Interviewer: The target is a bacterial archease domain-containing protein, with this sequence: MRRSMEWAMTTDVYRFEFDDRATREEAELTLHLATYAVEGLFGAARVRMDVGYHVDEPRHAITIDGTTDVGAALVQVFTSLALREFGEEAFRVRRMPVPTAAEGRAA

The starting minibinder is: NEDERSSRYGKLRALIEIILQVLRILRWLRRKLRGDREEYAELSRMLFRLFKAANKDEKARRRLSKMLKEIVSDPDITVEEIRRMLKSQ

Computed backbone of the complex, before any changes:
Amino acid sequence: MRRSMEWAMTTDVYRFEFDDRATREEAELTLHLATYAVEGLFGAARVRMDVGYHVDEPRHAITIDGTTDVGAALVQVFTSLALREFGEEAFRVRRMPVPTAAEGRAA
Amino acid sequence: NEDERSSRYGKLRALIEIILQVLRILRWLRRKLRGDREEYAELSRMLFRLFKAANKDEKARRRLSKMLKEIVSDPDITVEEIRRMLKSQ
């Protein structure tokens, strides 16, 4: 059984909270490499339009927008890398559902 | 389409190991070159260039993967040897 394409607004924003500033800075390098990999698959225009992240420096956190297919791929790659590099004990990940907006992202 | 989406994830999964090896080498170089920011920056740019090419071209990806494995598997590798390998690409 095959499901229809999911609405982008049913996916989440992902918040990665690191133990300290040094780990968060290492994770930013990881995120940059992950972004290049995603760019190779989706193209620079899609990445420029759809990839969004925010660094919360006081809380050593990175929040990544997973509400598009490009963003979801980035979250998946980044999470896999962070687990391999830092281990589960060095950070926490929270899924933060985004309330449905009337505009909805197309596709 | 499911086939196209599955193909993209397969490519990303194959790149995860390459990314981990690139990160390992960059951190090793940063330690070895902590007194020489210019050399670290130069070697990092060369490696990023090869990584970007590997994301677009399967032959480039295979060449990079082979080179990274050779570097990581050699406990006596030197910065000069890594520079030579990066320039040969």

Designer: No binder here has been made or tested, so structures and outcomes alike are predictions.

Interviewer: The first round makes the binder substitution K11L. Does this variant hold on to the target more tightly?

Designer: Yes, its predicted grip tightens. Position 11, in the binder's first helix, rests against target L41 before and after, but leucine probably suits that nonpolar neighbour better than charged lysine does. Binder R8 also gains contact with target L41, and binder I16 with target L81. This becomes the current lead.

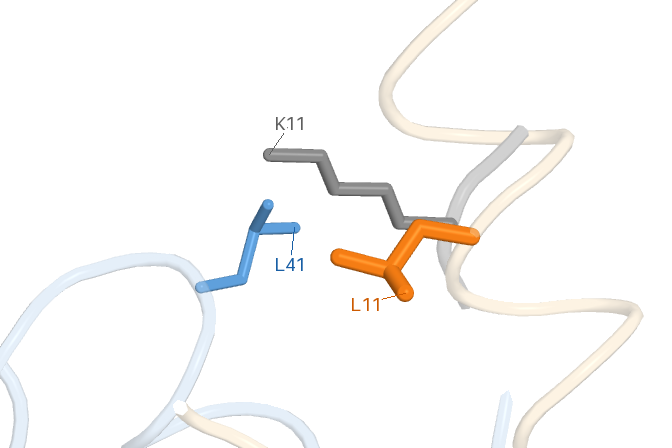
K11L beside target L41, with the old side chain in gray, the new one in orange and the target residue in blue. Only one of the repeated predictions is pictured each time, with dashes for its possible hydrogen bonds; a bond that most other predictions lack is treated as absent in the text.

Interviewer: Is the Y9S variant predicted to bind more strongly?

Designer: No, it is predicted to be comparable. The first-helix tyrosine only grazes target Q76, and serine makes no lasting contact, so there seems little to lose. The lead stays.

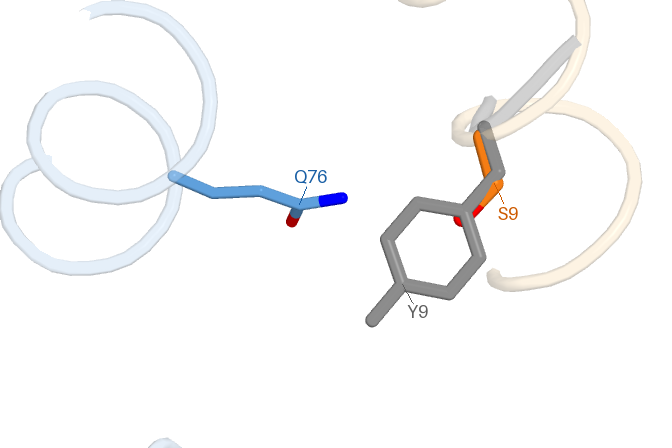
Y9S near target Q76.

Interviewer: After L12Q, does the binder bind more or less avidly?

Designer: Less avidly, by prediction. This first-helix leucine lies against target L41 and V77, while glutamine keeps only V77. In this lead, a polar amide may cover those hydrophobic side chains less well. The substitution is not kept.

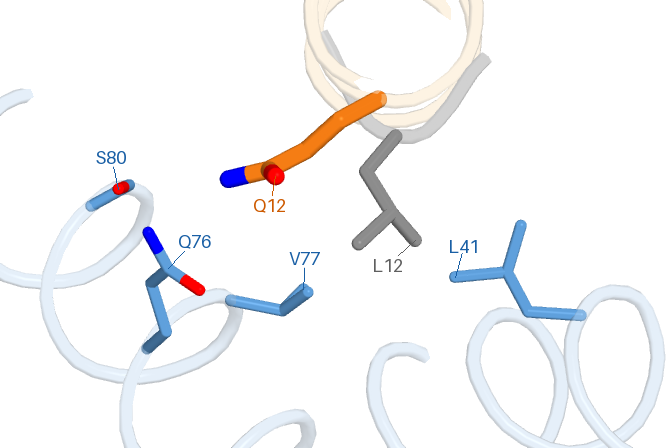
L12Q among target L41, Q76, V77 and S80.

Interviewer: Say whether R8V with L23N raises binding.

Designer: It doesn't; it lowers predicted binding sharply, and the pair is dropped. Both sit in the first helix. Valine at 8 keeps target L41 but loses F42. Asparagine at 23 hydrogen-bonds to target T30 and E85, but gives up leucine's packing against L29, T30 and L33. Those bonds may not repay the lost nonpolar contact, though neither substitution is isolated.

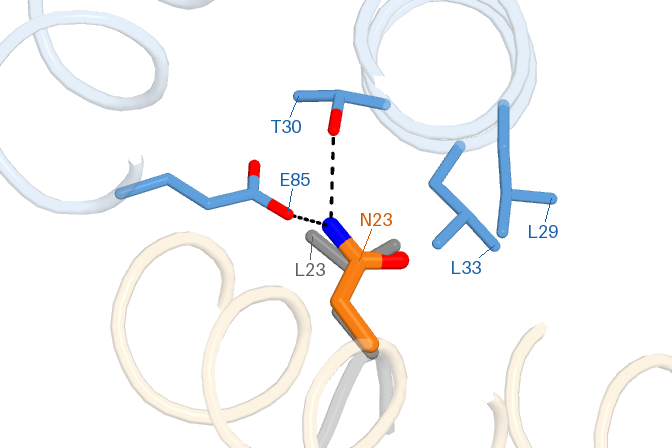
L23N among target L29, T30, L33 and E85.

Interviewer: If K52F were the only difference from the current lead, would binding remain the same?

Designer: No, it would be expected to decrease. The lysine, in the second helix, lies along target Y36, whereas phenylalanine meets target E39, probably a poor partner for a nonpolar ring. Binder R8 also loses target L41, and binder F48 loses target L29. The lead is unchanged.

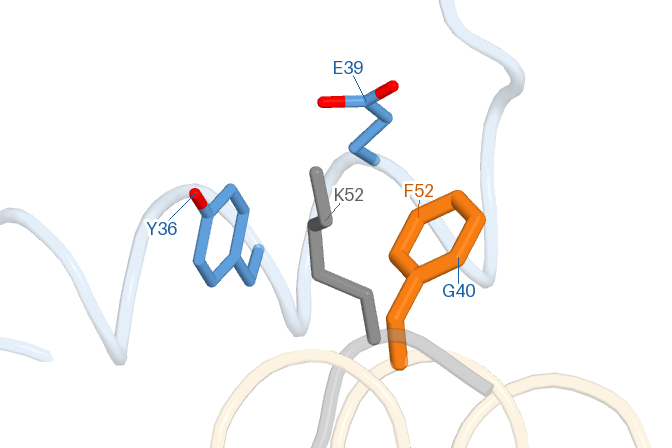
K52F near target Y36, E39 and G40.

Interviewer: Should L26K with F51M be avoided?

Designer: Yes, predicted binding drops steeply. In the lead, first-helix L26 touches target L29, and second-helix F51 covers target L33 and Y36. The variant cannot be placed reliably on the target, so its contacts are unknown. Adding a charge and removing a ring could both disturb this hydrophobic surface.

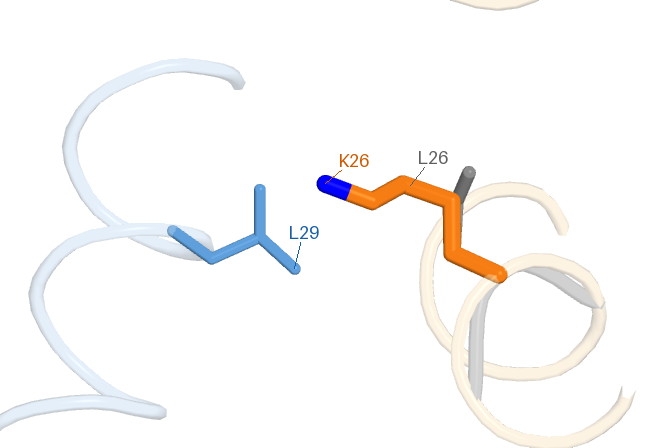
L26K beside target L29, with the variant laid onto the earlier design's pose.

Interviewer: Does a variant with R30E, F51V and K52V hold on more tightly?

Designer: No, its modelled grip loosens greatly. At 30, in the first helix, reversing the charge removes a salt bridge to target E26. Valine at 51 loses target L33 and only brushes Y36, while valine at 52 keeps contact with Y36. The lost charge pair and lost bulk are both plausible causes, and none of the three is kept.

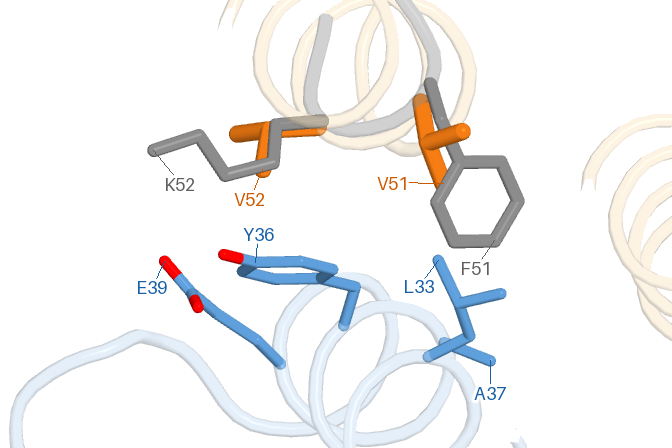
F51V and K52V near target L33, Y36, A37 and E39.

Interviewer: Is the variant with R8P and V72N predicted to bind more strongly?

Designer: No, its computed binding is comparable, so the lead stands. Position 8 keeps target L41 and loses F42, while position 72, in the third helix, has no stable target contact either way. Losing F42 seems tolerable, which suggests, without proving, that L23N was the costlier partner of R8V.

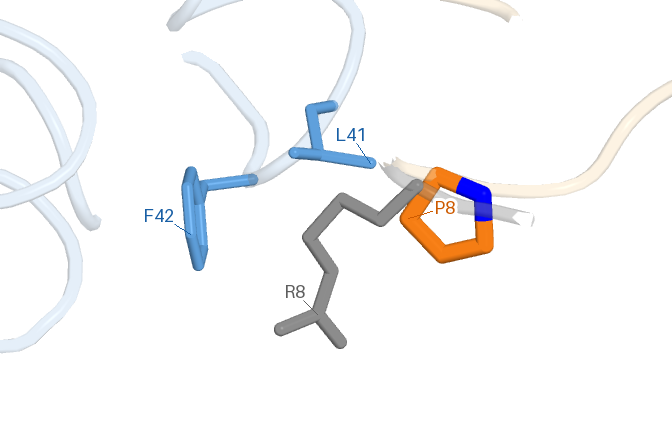
R8P beside target L41 and F42.

Interviewer: After E17Q and L20K, is binding more or less avid?

Designer: Far less avid, in the prediction, and the pair is set aside. Both first-helix positions face target R84. Glutamine at 17 loses the salt bridge to it, while lysine at 20 brings a positive charge close to it and loses leucine's contact with target L81. Repulsion and lost packing are likely contributors.

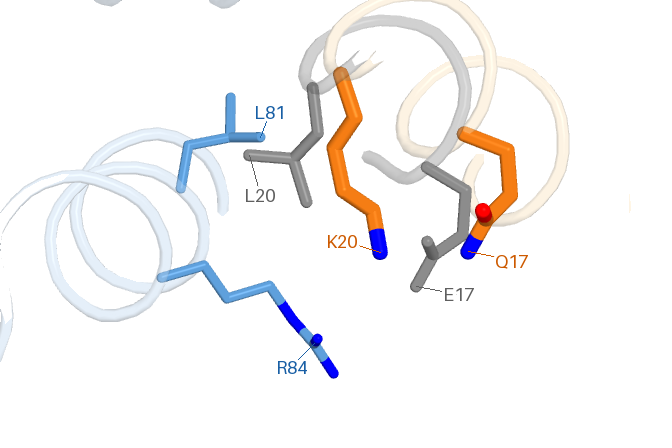
L20K and E17Q near target L81 and R84.

Interviewer: Say whether combining I19K, F48Y and K52Y raises binding.

Designer: It doesn't; predicted binding falls a long way, so the lead stays. There, first-helix I19 sits against target L33 and L81, second-helix F48 against target L29 and L33, and binder K52 against target Y36. No trustworthy bound arrangement emerges for the variant. Burying a lysine between leucines is a plausible problem, but the tyrosines may contribute too.

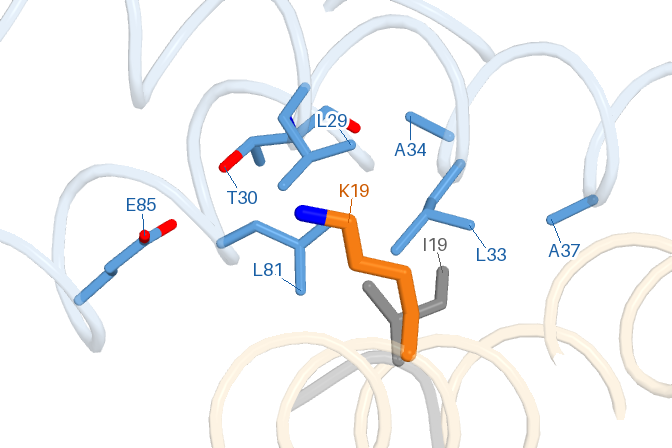
I19K near target L33, L81 and their neighbours, with the variant laid onto the earlier design's pose.

Interviewer: If F48V and K52R were the only differences from the current lead, would binding remain the same?

Designer: No, it is predicted to increase. Position 48 trades target L29 and L33 for Y36. Arginine at 52 keeps contact with target Y36 and adds a salt bridge to E39, perhaps thanks to its longer reach. The gain belongs to the pair, and both join K11L in the current lead.

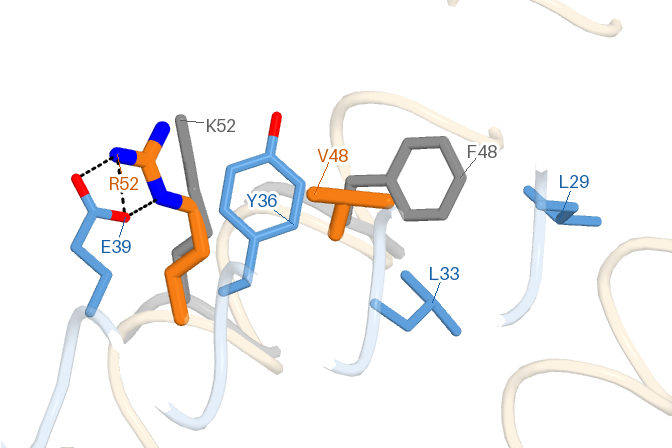
F48V and K52R near target L29, L33, Y36 and E39.

Interviewer: Should R27L be avoided?

Designer: Yes, computed binding drops. This first-helix arginine forms salt bridges with target E26 and E85, and hydrogen bonds to target T30 and the backbone of E26. Leucine still touches E26 but can make none of those polar links. A new contact between binder L26 and target L33 apparently fails to compensate.

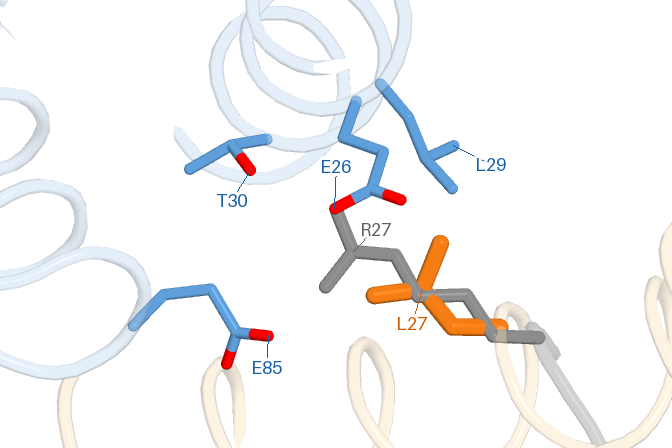
R27L among target E26, L29, T30 and E85.

Interviewer: Does a variant with L12I, R27K and K56M grip the target more tightly?

Designer: Seemingly not; its predicted grip stays similar. Isoleucine at 12 keeps target L41 but loses V77. Lysine at 27 loses the hydrogen bonds yet preserves the salt bridges to target E26 and E85. Methionine at 56, in the second helix, gives up only a glancing contact with target G40. None is carried forward.

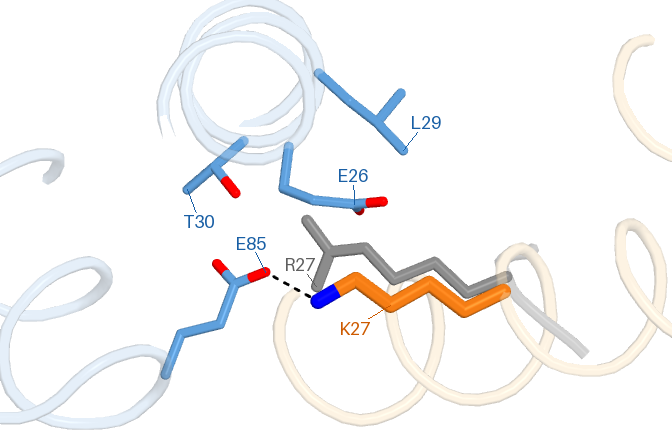
R27K among target E26, L29, T30 and E85.

Interviewer: Is the variant with L11I and L23A predicted to bind more strongly?

Designer: No, the prediction is about level, and the lead remains. Isoleucine at 11 still meets target L41. Alanine at 23 gives up close packing with target L29, T30 and L33, but binder L20, L26 and R27 gain contacts with target E85, L33 and L29, respectively. Those may compensate, and a small nonpolar residue may be easier to accommodate here than asparagine.

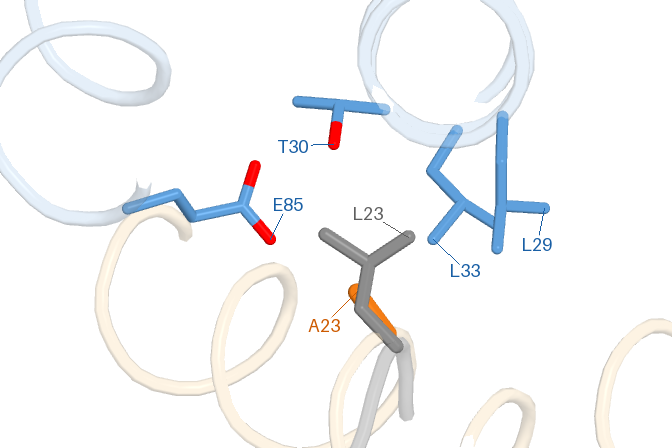
L23A among target L29, T30, L33 and E85.

Interviewer: After R27K alone, does the binder bind more or less avidly?

Designer: Apparently neither; modelled binding looks unchanged, and arginine stays. Lysine retains the salt bridges to target E26 and E85 without arginine's hydrogen bonds. Set beside R27L, this suggests that positive charge is what matters most here.

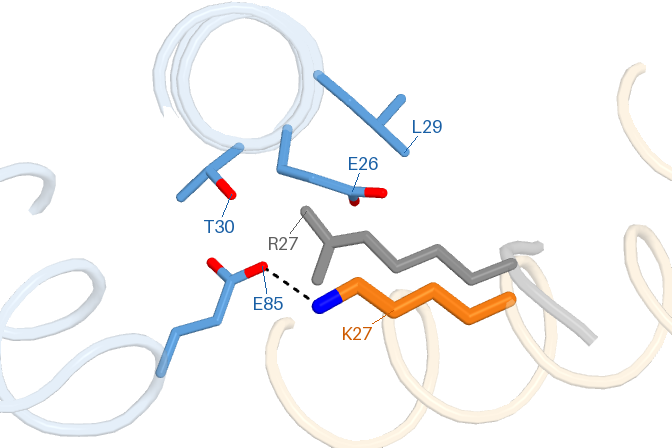
R27K with target E26, L29, T30 and E85.

Interviewer: Say whether L12Q, E17L and N55A together raise binding.

Designer: They do, by prediction, and all three enter the current lead. Glutamine at 12 now keeps both target L41 and V77. Leucine at 17 loses the salt bridge to target R84 and finds no lasting partner. At 55, in the second helix, asparagine's hydrogen bond to the target Y36 backbone and packing against A37 give way to alanine's light contact with Y36, A37 and G40.

Elsewhere, binder L15, V48 and F51 gain contacts with target L41, L33 and A37, respectively, while binder V22 and R27 lose some packing. The helices may settle differently, but the contacts don't fully explain the gain. L12Q alone was unfavorable in an earlier lead, so its effect may depend on context.

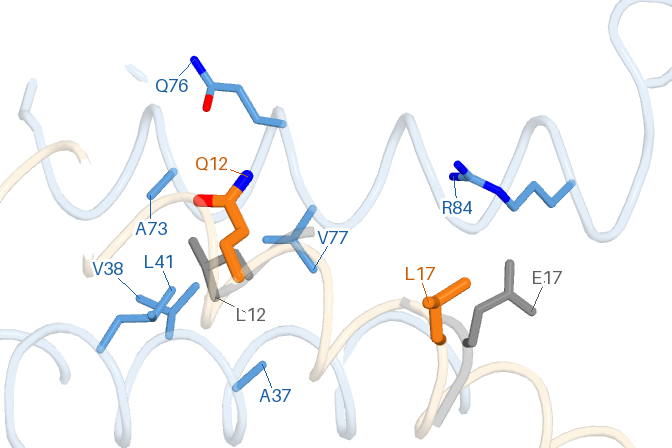
L12Q and E17L near target L41, V77, R84 and their neighbours.

Interviewer: If R8K were the only difference from the current lead, would binding remain the same?

Designer: Yes, it is expected to stay about the same. Arginine rests against target L41 and F42, which lysine only skims, and binder L15 loses target L41. Position 8 again seems tolerant, and the lead stands.

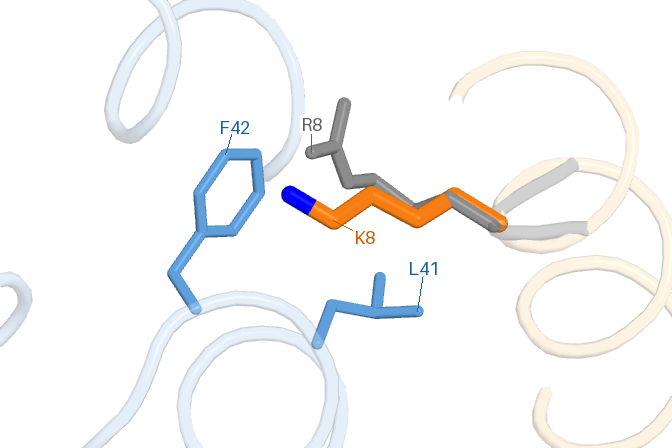
R8K beside target L41 and F42.

Interviewer: Should A55L be avoided?

Designer: Yes, predicted binding drops heavily. Leucine presses against target Y36, A37 and G40, which alanine only brushes. Despite some gains around binder V22 and R27, binder R8, Q12 and L15 lose target L41, V77 and A37, respectively. Extra bulk so close to the target helix may lever that end of the binder away.

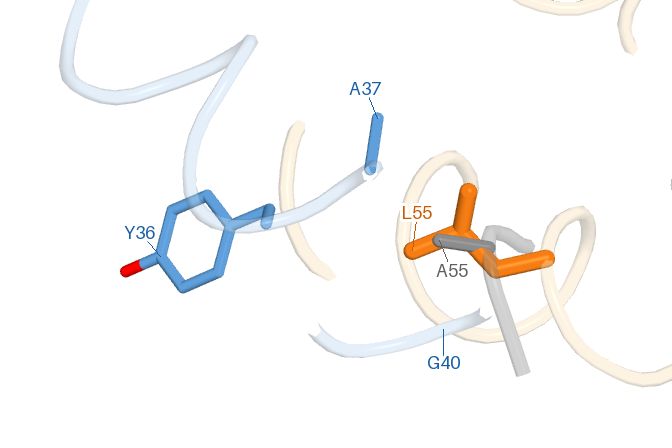
A55L against target Y36, A37 and G40.

Interviewer: Which design is best overall?

Designer: The lead carrying K11L, L12Q, E17L, F48V, K52R and N55A. It is predicted to bind far better than the start, with a confidently modelled interface. Its sequence is: NEDERSSRYGLQRALILIILQVLRILRWLRRKLRGDREEYAELSRMLVRLFRAAAKDEKARRRLSKMLKEIVSDPDITVEEIRRMLKSQ

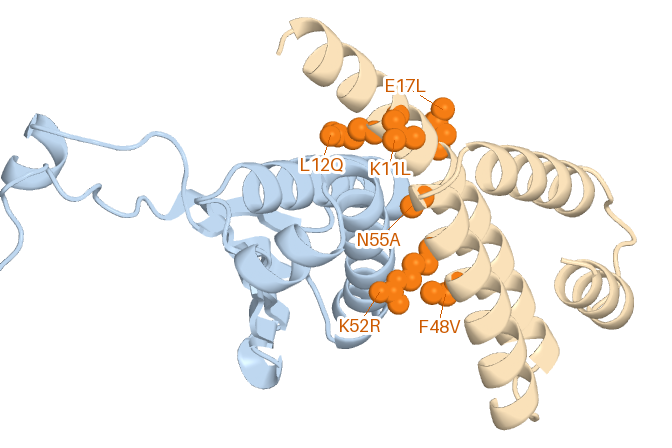
The whole final complex, with the target in pale blue, the binder in pale orange and the side chains that differ from the start as orange spheres.

Interviewer: What does this target want from a binder?

Designer: The predictions favor a hydrophobic face across two helices, bordered by positive charges. Binder L11, L15, I16, I19, L20, L23 and L26 cover the target surface formed by L29, L33, A37, L41, V77 and L81. From the second helix, binder V48 and aromatic F51 cover target L33 and Y36.

At the border, they favor arginine or lysine at binder position 27 for target E26 and E85. Binder R30 pairs with target E26, and binder R52 with target E39, though support for those arginines comes from combined substitutions. Binder position 55 does better with alanine than leucine, positions 8 and 9 look tolerant, and glutamine at 12 succeeds only alongside other changes.

The predictions argue against leucine at binder position 27, phenylalanine at 52 and bulk at 55. Less certainly, because these came with other substitutions, they disfavor lysine at 19, 20 or 26, asparagine at 23, glutamate at 30 and removing the ring at 51.